# Exploring an antibody interface with a histidine phosphatase family protein

The target is a histidine phosphatase family protein from Paenibacillaceae.

Target sequence: MTIFYLVRHGEPDWGLKEERNLKGAMRDYVPLTAQGVIQAEQVLDTNSDLVNCEVIISSPYTRSLQTAAIINRGLGKPLQVEFDLHEWTPDNWQAATVNEIEELWRDYMEHGGCYPSGEIKLWESRENLLNRTSQVLKKYVNHSKVMVVCHGMVIATLMQLISEDVQLCGVYEYALNP

Starting antibody Fv, numbered sequentially along each chain: VH: QVQLQESGPGLVAPSQSLSITCTVSGFSVEYYAFNWVRQPPGKGLEWLGMILFLEVTYYNSALKSRLSISKDNSKSQVFLKMNSLHTDDTARYYCARQDEMTLKYWGQGTTLTVSS VL: DIVLTQSPASLSASVGETVTITCRASGNASKYLAWYQQKQGKSPQLLVYYTDRLFDGVPSRFSGSGSGTQYSLKINSLQPEDFGSYYCQHGTTNSWTFGGGTKLEIK

Co-folded model of the target and the binder:
């Protein structure tokens, strides 16, 4: 049995995104805020079991990698980047405006993340999110403890939590049998 | 449309084993967690256990030595097995699909009677 | 494991009245508290989840509230179809429990 410690990234600098009018994938390059850095620095103080993780895997997004790097500063564990740990995508990185993204998120929630029969939506389906993230986790089932730094929708969907309840730098245990 | 349908033996003798099947339609069983809940005649709801979408299982601690939950994604089925039946196990057995720590979709249930 | 205590165990009220059913948890339920209605001979049906979110299709006369260890379901302006049993439920990632139930009878 492998225990995955799912860690949500610290507070991202969404103010920079707004100031620079960042679009597409550039929105995922913003760093953590100063508070986000503090959150990441405090993770081990409130989650001492993380010191026993054999490896850290992270989403490719800056907010996730920065969080992982800060936590690992005291641990010195192998750190792997896993592309398929990226956040739920509302728009396949195509939407131009915040309003379009909000509409796509509402439509996802109204449909329970499932495409209507015979349709394909722009937003990433619940099935695709679960498939790509769980395939990443399955690569690490030869370990006993793995730290996974990722995102709110990824954690909430894997663990069937309310997405708004997933805390910044919160730590959630997910067990998987080989 | 999301549908769950339980089927089981109806009547079994004490000390025997139970197998109940939940057949699912309208969605892929692979990407959801399922719970088993029972209700003895005239009594409340009792959680038995769950199977998460990657097949990790959790059980009611008082019953876990007798319970096994499994699923077959290719058949769209979830299974409950209970060993060493007692007359106290007489109840209506429900399967339900979990989402957001609640049970949004329920089967109609199947009645099990444990009697000589 | 958290234990849920519902009160009252039974309740009689007239059509048009407002009633409140309570659910007390033995430990912090962290707002993961749901309410189900069960009519005689039928499966339970979800009414409210995450304390105060109304499930799709549930009439707005139902509402939930609470935090920590104390939660309630309120039914405004009771209708004849509201009689039956009500159950609260709490779940975590590895353990679930139901309250003992409340039977609502309409005069």
């Amino acid at each position: 049995m492998t225990i995955f410690y799912l860690v949500r990234h610290g507070e991202p600098d969404w103010g920079l995104k707004e100031e620079r009018n960042l679009k597409g994938a550039m929105r995922d390059y913003v760093p953590l805020t100063a508070q986000g850095v503090i959150q990441a620095e405090q993770v081990l103080d409130t989650n001492s079991d993380l010191v026993n993780c054999e490896v850290i895997i992270s989403s490719p997004y800056t907010r996730s990698l920065q969080t992982a790097a800060i936590i690992n500063r005291g641990l010195g564990k192998p750190l792997q980047v896993e592309f398929d740990l990226h956040e739920w995508t509302p728009d396949n990185w195509q939407a131009a405006t915040v309003n379009e993204i909000e509409e796509l998120w509402r439509d996802y929630m109204e449909h329970g993340g499932c495409y209507p029969s015979g349709e394909i939506k722009l937003w990433e389906s619940r099935e695709n999110l679960l498939n790509r993230t769980s395939q990443v986790l399955k690569k690490y089932v030869n370990h006993s403890k793995v730290m996974v730094v990722c995102h709110g929708m990824v954690i909430a969907t894997l663990m069937q939590l309310i997405s708004e309840d997933v805390q910044l730098c919160g730590v959630y245990e997910y067990a998987l049998n080989p | 449309q999301v549908q769950l349908q339980e089927s089981g033996p109806g009547l079994v003798a004490p000390s025997q084993s139970l197998s109940i099947t939940c057949t699912v339609s309208g969605f892929s069983v692979e990407y959801y967690a399922f719970n088993w809940v029972r209700q003895p005649p005239g009594k409340g709801l009792e959680w038995l256990g769950m199977i998460l979408f990657l097949e990790v299982t959790y059980y009611n601690s008082a019953l876990k030595s007798r319970l096994s939950i499994s699923k077959d994604n290719s058949k769209s089925q979830v299974f409950l097995k209970m060993n060493s039946l007692h007359t106290d196990d007489t109840a209506r057995y429900y399967c339900a699909r979990q989402d957001e720590m609640t049970l949004k979709y329920w089967g109609q249930g199947t009645t099990l009677t444990v009697s000589s | 494991d958290i234990v849920l205590t519902q009160s009252p165990a039974s309740l009689s009220a007239s059509v048009g009245e407002t009633v409140t059913i309570t659910c007390r948890a033995s430990g912090n339920a962290s707002k993961y508290l749901a309410w189900y209605q069960q009519k005689q001979g039928k499966s339970p049906q979800l009414l409210v989840y995450y304390t105060d979110r109304l499930f799709d299709g549930v009439p707005s006369r139902f509402s939930g509230s609470g935090s920590g260890t104390q939660y309630s379901l309120k039914i405004n302006s009771l209708q004849p179809e509201d009689f039956g049993s009500y159950y609260c439920q709490h779940g975590t990632t590895n353990s679930w429990t139901f309250g003992g139930g409340t039977k609502l009878e309409i005069k």

All structures and binding changes described here are computed predictions, untested by experiment.

## Step 1

The first replacements are heavy-chain Y31R and Y58G. Y31 lies against target E127, L130 and N131 and hydrogen-bonds through its backbone to R126, while Y58 grazes A175.

The pair is expected to hurt binding badly, so the starting design remains the parent, the best design so far. No reliable pose emerges. Arginine may sit poorly near the target's positive R126, or glycine may loosen its loop.

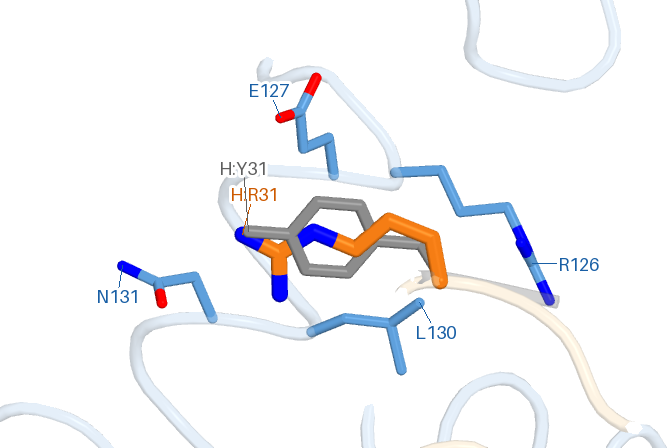
Heavy-chain Y31R, with the old side chain gray, the new one orange, and target R126, E127, L130 and N131 blue. The close-ups each come from a single predicted structure, whose polar contacts are dashed; the text follows the consensus of the predictions, so the two can differ.

## Step 2

Heavy-chain Y31F revisits that helical patch, together with heavy-chain M101R. M101 shares a backbone-to-backbone hydrogen bond with target Q160.

These replacements are expected to help, and both enter the parent. F31 keeps the tyrosine's contacts, suggesting that the hydroxyl is dispensable. R101 hydrogen-bonds to the target's M159 backbone and rests against Q160 and L161, although heavy-chain Q98 loses its bond to Q160. Arginine's reach and hydrogen-bond donors may suit this site, but neither replacement is tested alone.

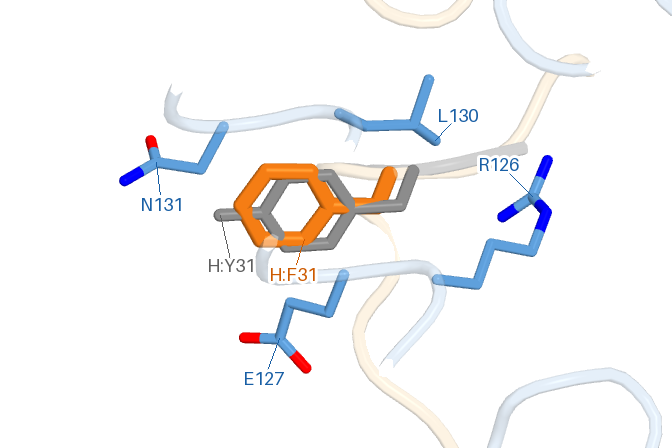
Heavy-chain Y31F beside target R126, E127, L130 and N131.

## Step 3

Next come heavy-chain L54D and light-chain Y49R. L54 contacts target S134 and L176, and Y49 brushes I162.

The combination is expected to hurt greatly. D54 retains L176 and hydrogen-bonds to target Y174. R49 still only brushes I162, while light-chain R53 loses its packing there. One new bond may not repay the cost of placing a charge beside hydrophobic residues.

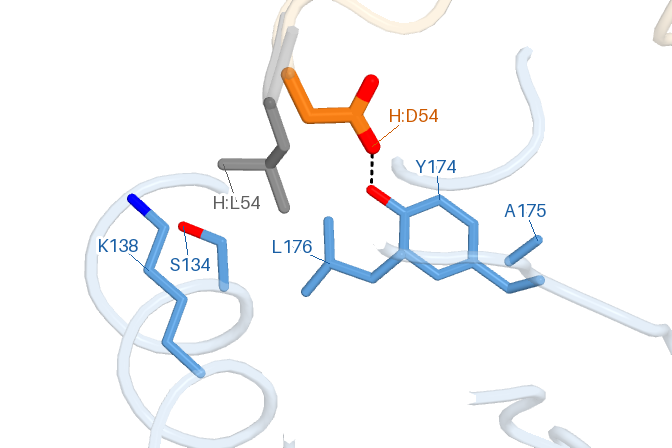
Heavy-chain L54D near target S134, Y174 and L176.

## Step 4

Heavy-chain L54T alters the same leucine, alongside light-chain T93V. T93 lightly touches target M159 and E173.

This step is expected to hurt severely. T54 sits against target Y174 and L176 but loses S134, and V93 makes no lasting contact. The shorter, more polar threonine may fill the leucine's space poorly.

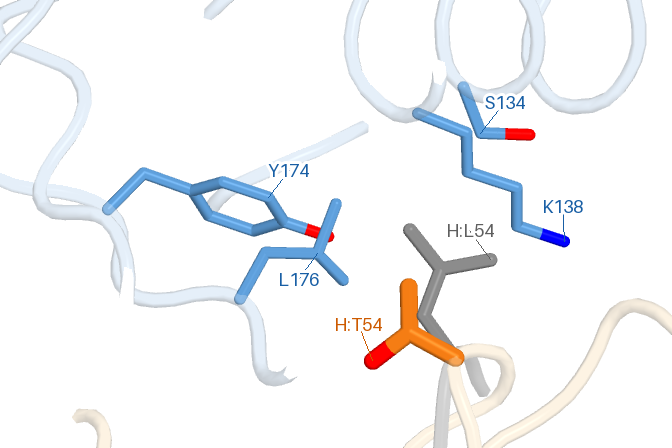
Heavy-chain L54T among target S134, K138, Y174 and L176.

## Step 5

Heavy-chain Y58M accompanies heavy-chain E100T. Y58 skims target A175, while E100 leans on I162 and hydrogen-bonds through its backbone to Q160.

Together they are expected to hurt. M58 has no steady partner, and T100 keeps I162 but loses the backbone bond. Heavy-chain Q98 regains its bond to Q160, while light-chain R53 loses its salt bridge to target E164, suggesting a shift that spreads across both chains.

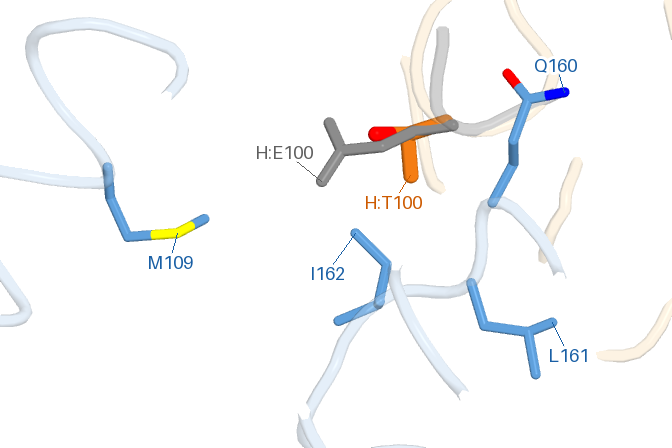
Heavy-chain E100T with target Q160, L161 and I162.

## Step 6

This step combines heavy-chain R101G and light-chain R53Y. R101 engages target M159, Q160 and L161; R53 touches I162 and pairs with E164.

Replacing both arginines is expected to hurt sharply. The complex cannot be modelled with confidence, so lost polar contacts and a floppier heavy-chain loop are only possible causes.

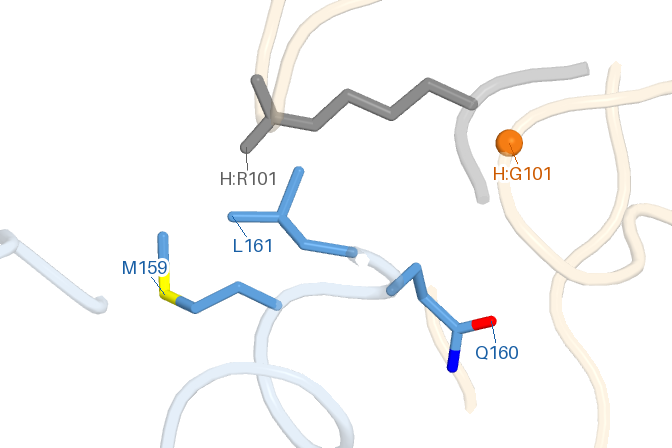
Heavy-chain R101G beside target M159, Q160 and L161.

## Step 7

Heavy-chain F53V joins light-chain R53V. The phenylalanine nestles against target L130, S134 and L158, and the arginine meets I162 and E164.

The two valines are expected to hurt a great deal. No dependable pose results. Valine is probably too short to span the target's two leucines, and it cannot form a salt bridge.

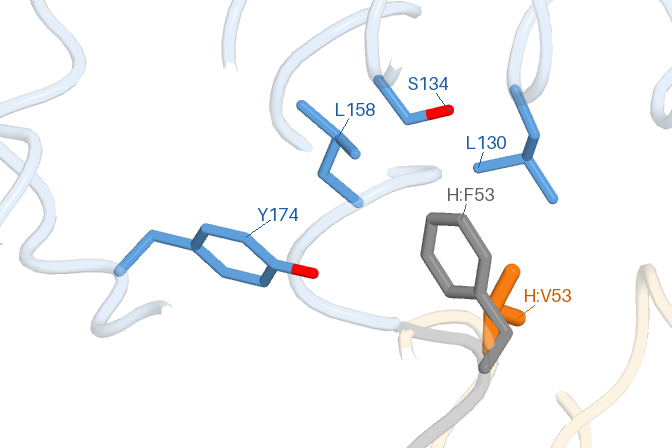
Heavy-chain F53V facing target L130, S134 and L158.

## Step 8

Heavy-chain Y58F and light-chain T93S change residues with faint contacts, Y58 to target A175 and T93 to M159 and E173.

These are expected to hurt. Neither new side chain touches the target consistently, though such small losses do not clearly explain the result.

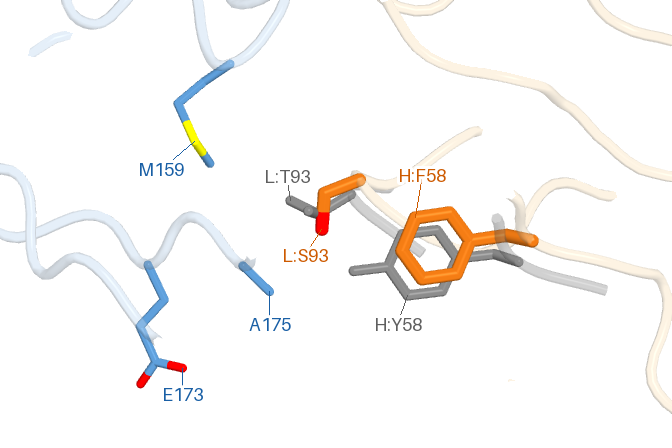
Light-chain T93S and heavy-chain Y58F with target M159, E173 and A175.

## Step 9

Heavy-chain V56F is paired with light-chain T93N. V56 rests on target L176, while T93 grazes M159 and E173.

The change is expected to hurt substantially. N93 packs against M159, but F56 gives up L176 and only brushes target N177. The ring may be too bulky for the valine's place.

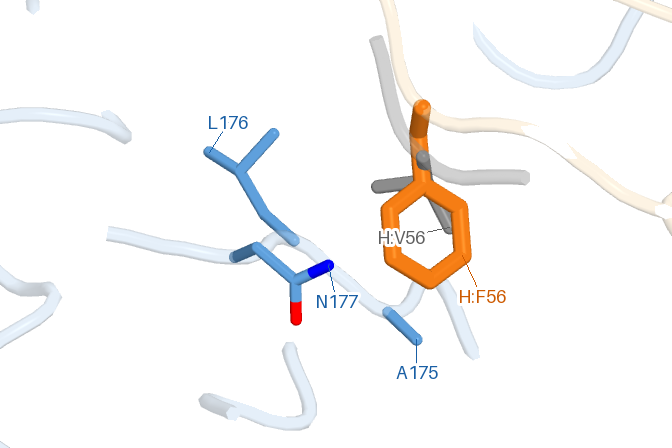
Heavy-chain V56F near target A175, L176 and N177.

## Step 10

The replacements are heavy-chain Y32P and light-chain R53F. Y32 lies against target R126, and R53 contacts I162 and E164.

They are expected to hurt badly, and the binder's placement becomes uncertain. Proline may distort its loop, while phenylalanine cannot supply arginine's charge.

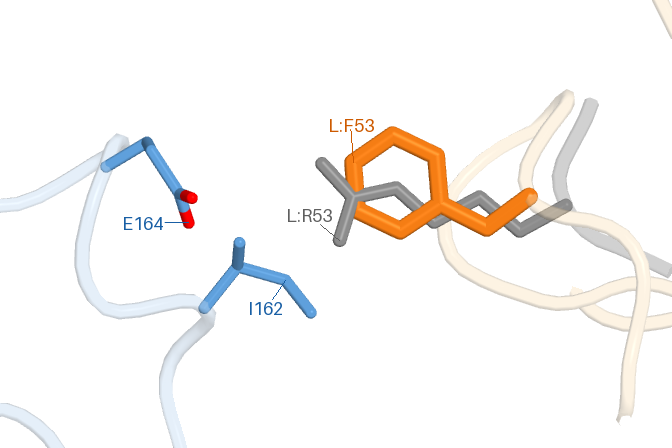
Light-chain R53F beside target I162 and E164.

## Step 11

Heavy-chain F53G comes with light-chain T93V. F53 covers target L130, S134 and L158, whereas T93 just reaches M159 and E173.

This pairing is expected to hurt severely. There is no trustworthy pose to inspect, but glycine would plausibly leave a hydrophobic gap where the ring sits.

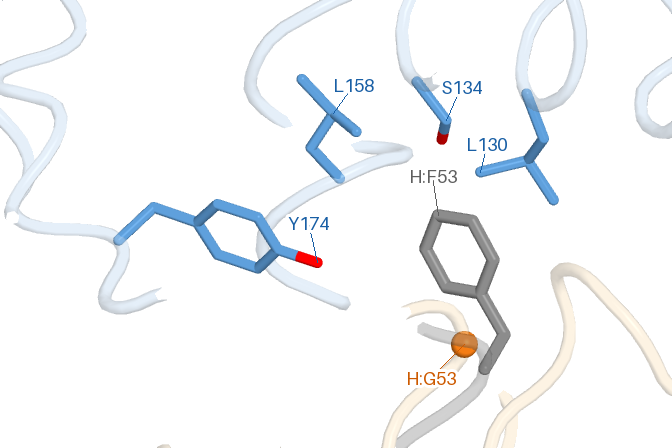
Heavy-chain F53G with target L130, S134, L158 and Y174.

## Step 12

Heavy-chain F53L puts leucine at that same patch, and heavy-chain Y58D replaces the tyrosine skimming target A175.

The pair is expected to hurt. L53 keeps only L130, and D58 finds no stable contact. Hydrophobic character alone seems insufficient without the ring's breadth.

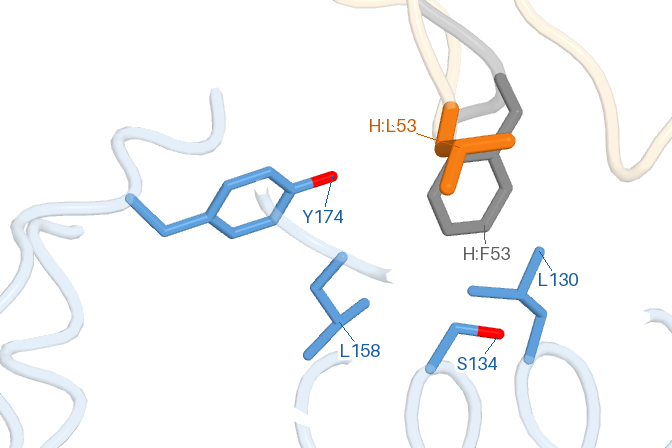
Heavy-chain F53L facing target L130, S134 and L158.

## Step 13

Heavy-chain D99S accompanies light-chain Y50R. D99 grazes target Q160, while Y50 lies against I162 and D165 and hydrogen-bonds to the latter.

These replacements are expected to hurt greatly. S99 remains marginal, and R50 keeps I162 and forms a salt bridge with D165. That bridge may not make up for tyrosine's packing, or D99 may help shape its own loop.

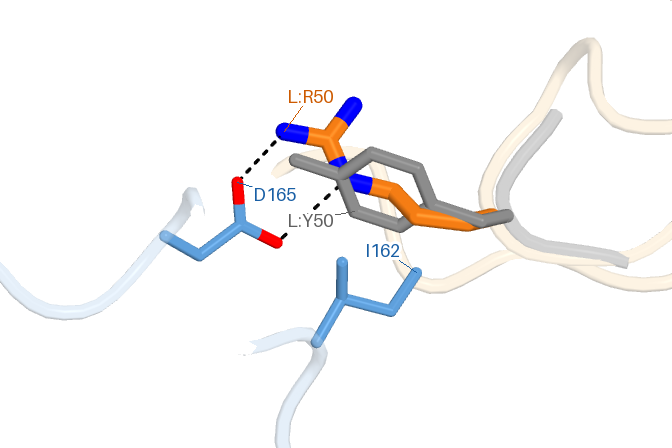
Light-chain Y50R beside target I162 and D165.

## Step 14

Heavy-chain A33P and V56S come next. A33 lightly touches target Q160, and V56 rests on L176.

The combination is expected to help, and it becomes the parent. P33 packs against Q160, while S56 trades the L176 contact for a hydrogen bond to the target's A175 backbone. Proline may add contact and steady its loop, and a small hydroxyl may suit the target strand. Their separate contributions are unknown.

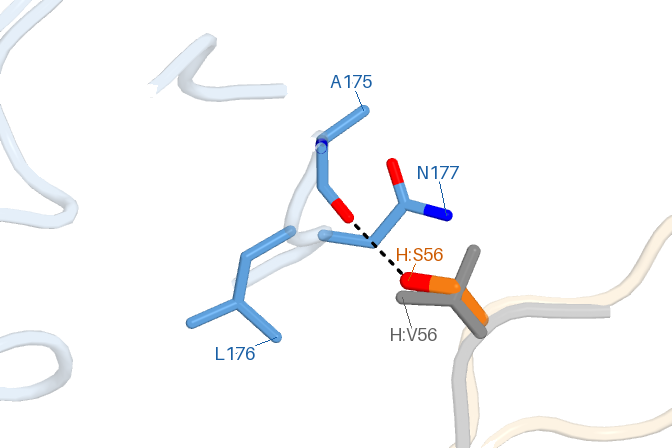
Heavy-chain V56S near target A175, L176 and N177.

## Step 15

Heavy-chain F53L is now combined with heavy-chain E100Y. F53 spans target L130, S134 and L158; E100 contacts Q160 and I162.

Relative to the new parent, this is expected to hurt. L53 again holds only L130. Y100 preserves the backbone bond to Q160 but loses I162, and heavy-chain Q98 no longer packs against Q160. Thinner packing at both sites is a likely cause.

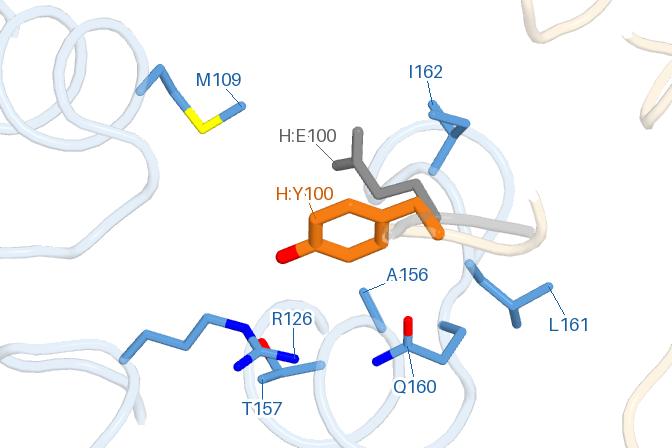
Heavy-chain E100Y among target M109, R126, Q160 and I162.

## Step 16

Heavy-chain Y32D replaces the ring against target R126, and heavy-chain F53L the ring against L130, S134 and L158.

The step is expected to hurt. D32 forms a salt bridge with R126, and L53 retains only S134. Heavy-chain F31 loses its bond to R126, which now lies near the like charge of heavy-chain R97. Heavy-chain L54 trades target Y174 for K138, and heavy-chain Y58 bonds to the A175 backbone. Repulsion and lost packing may outweigh the new bonds.

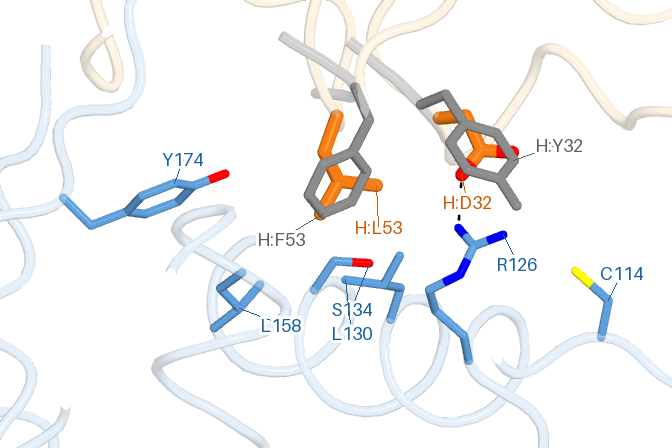
Heavy-chain F53L and Y32D with target R126, L130, S134 and L158.

## The resulting design

The best design is the parent from step 14, carrying heavy-chain Y31F, A33P, V56S and M101R. Together these are expected to help binding greatly relative to the start, and the interface is modelled with confidence.

Final sequence: VH: QVQLQESGPGLVAPSQSLSITCTVSGFSVEFYPFNWVRQPPGKGLEWLGMILFLESTYYNSALKSRLSISKDNSKSQVFLKMNSLHTDDTARYYCARQDERTLKYWGQGTTLTVSS VL: DIVLTQSPASLSASVGETVTITCRASGNASKYLAWYQQKQGKSPQLLVYYTDRLFDGVPSRFSGSGSGTQYSLKINSLQPEDFGSYYCQHGTTNSWTFGGGTKLEIK

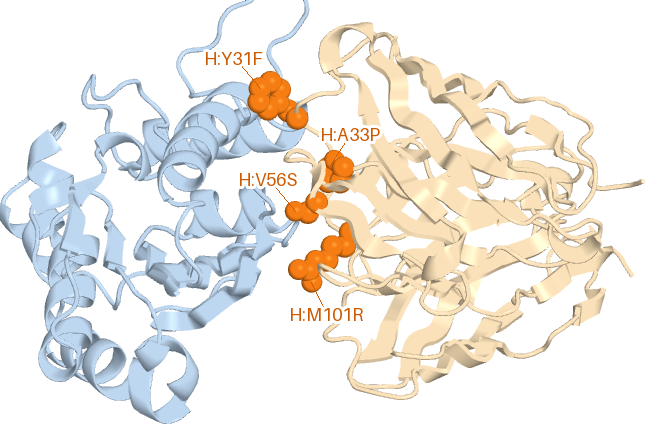
The final complex, with the target pale blue, the binder pale orange and the replaced side chains as orange spheres.

## What this target wants

Against the target's helical surface, the predictions favor aromatic rings at heavy-chain 31, 32 and 53, with hydrophobic heavy-chain L54 reaching Y174 and L176. Heavy-chain 56 appears suited to a small polar residue that bonds to the target's A175 backbone.

Along target M159 to D165, they favor compact heavy-chain P33 and the long polar side chains of heavy-chain Q98, E100 and R101. Light-chain Y32 and Y50 each pack against I162 and hydrogen-bond to D165. Light-chain R53 is not among the final contacts, yet every pair that replaces it fares much worse.

Because the replacements come in pairs, the warnings are tentative. The predictions discourage shrinking heavy-chain F53, making heavy-chain L54 polar, enlarging heavy-chain 56, and trading a well-packed tyrosine for a charged residue, even when a salt bridge results.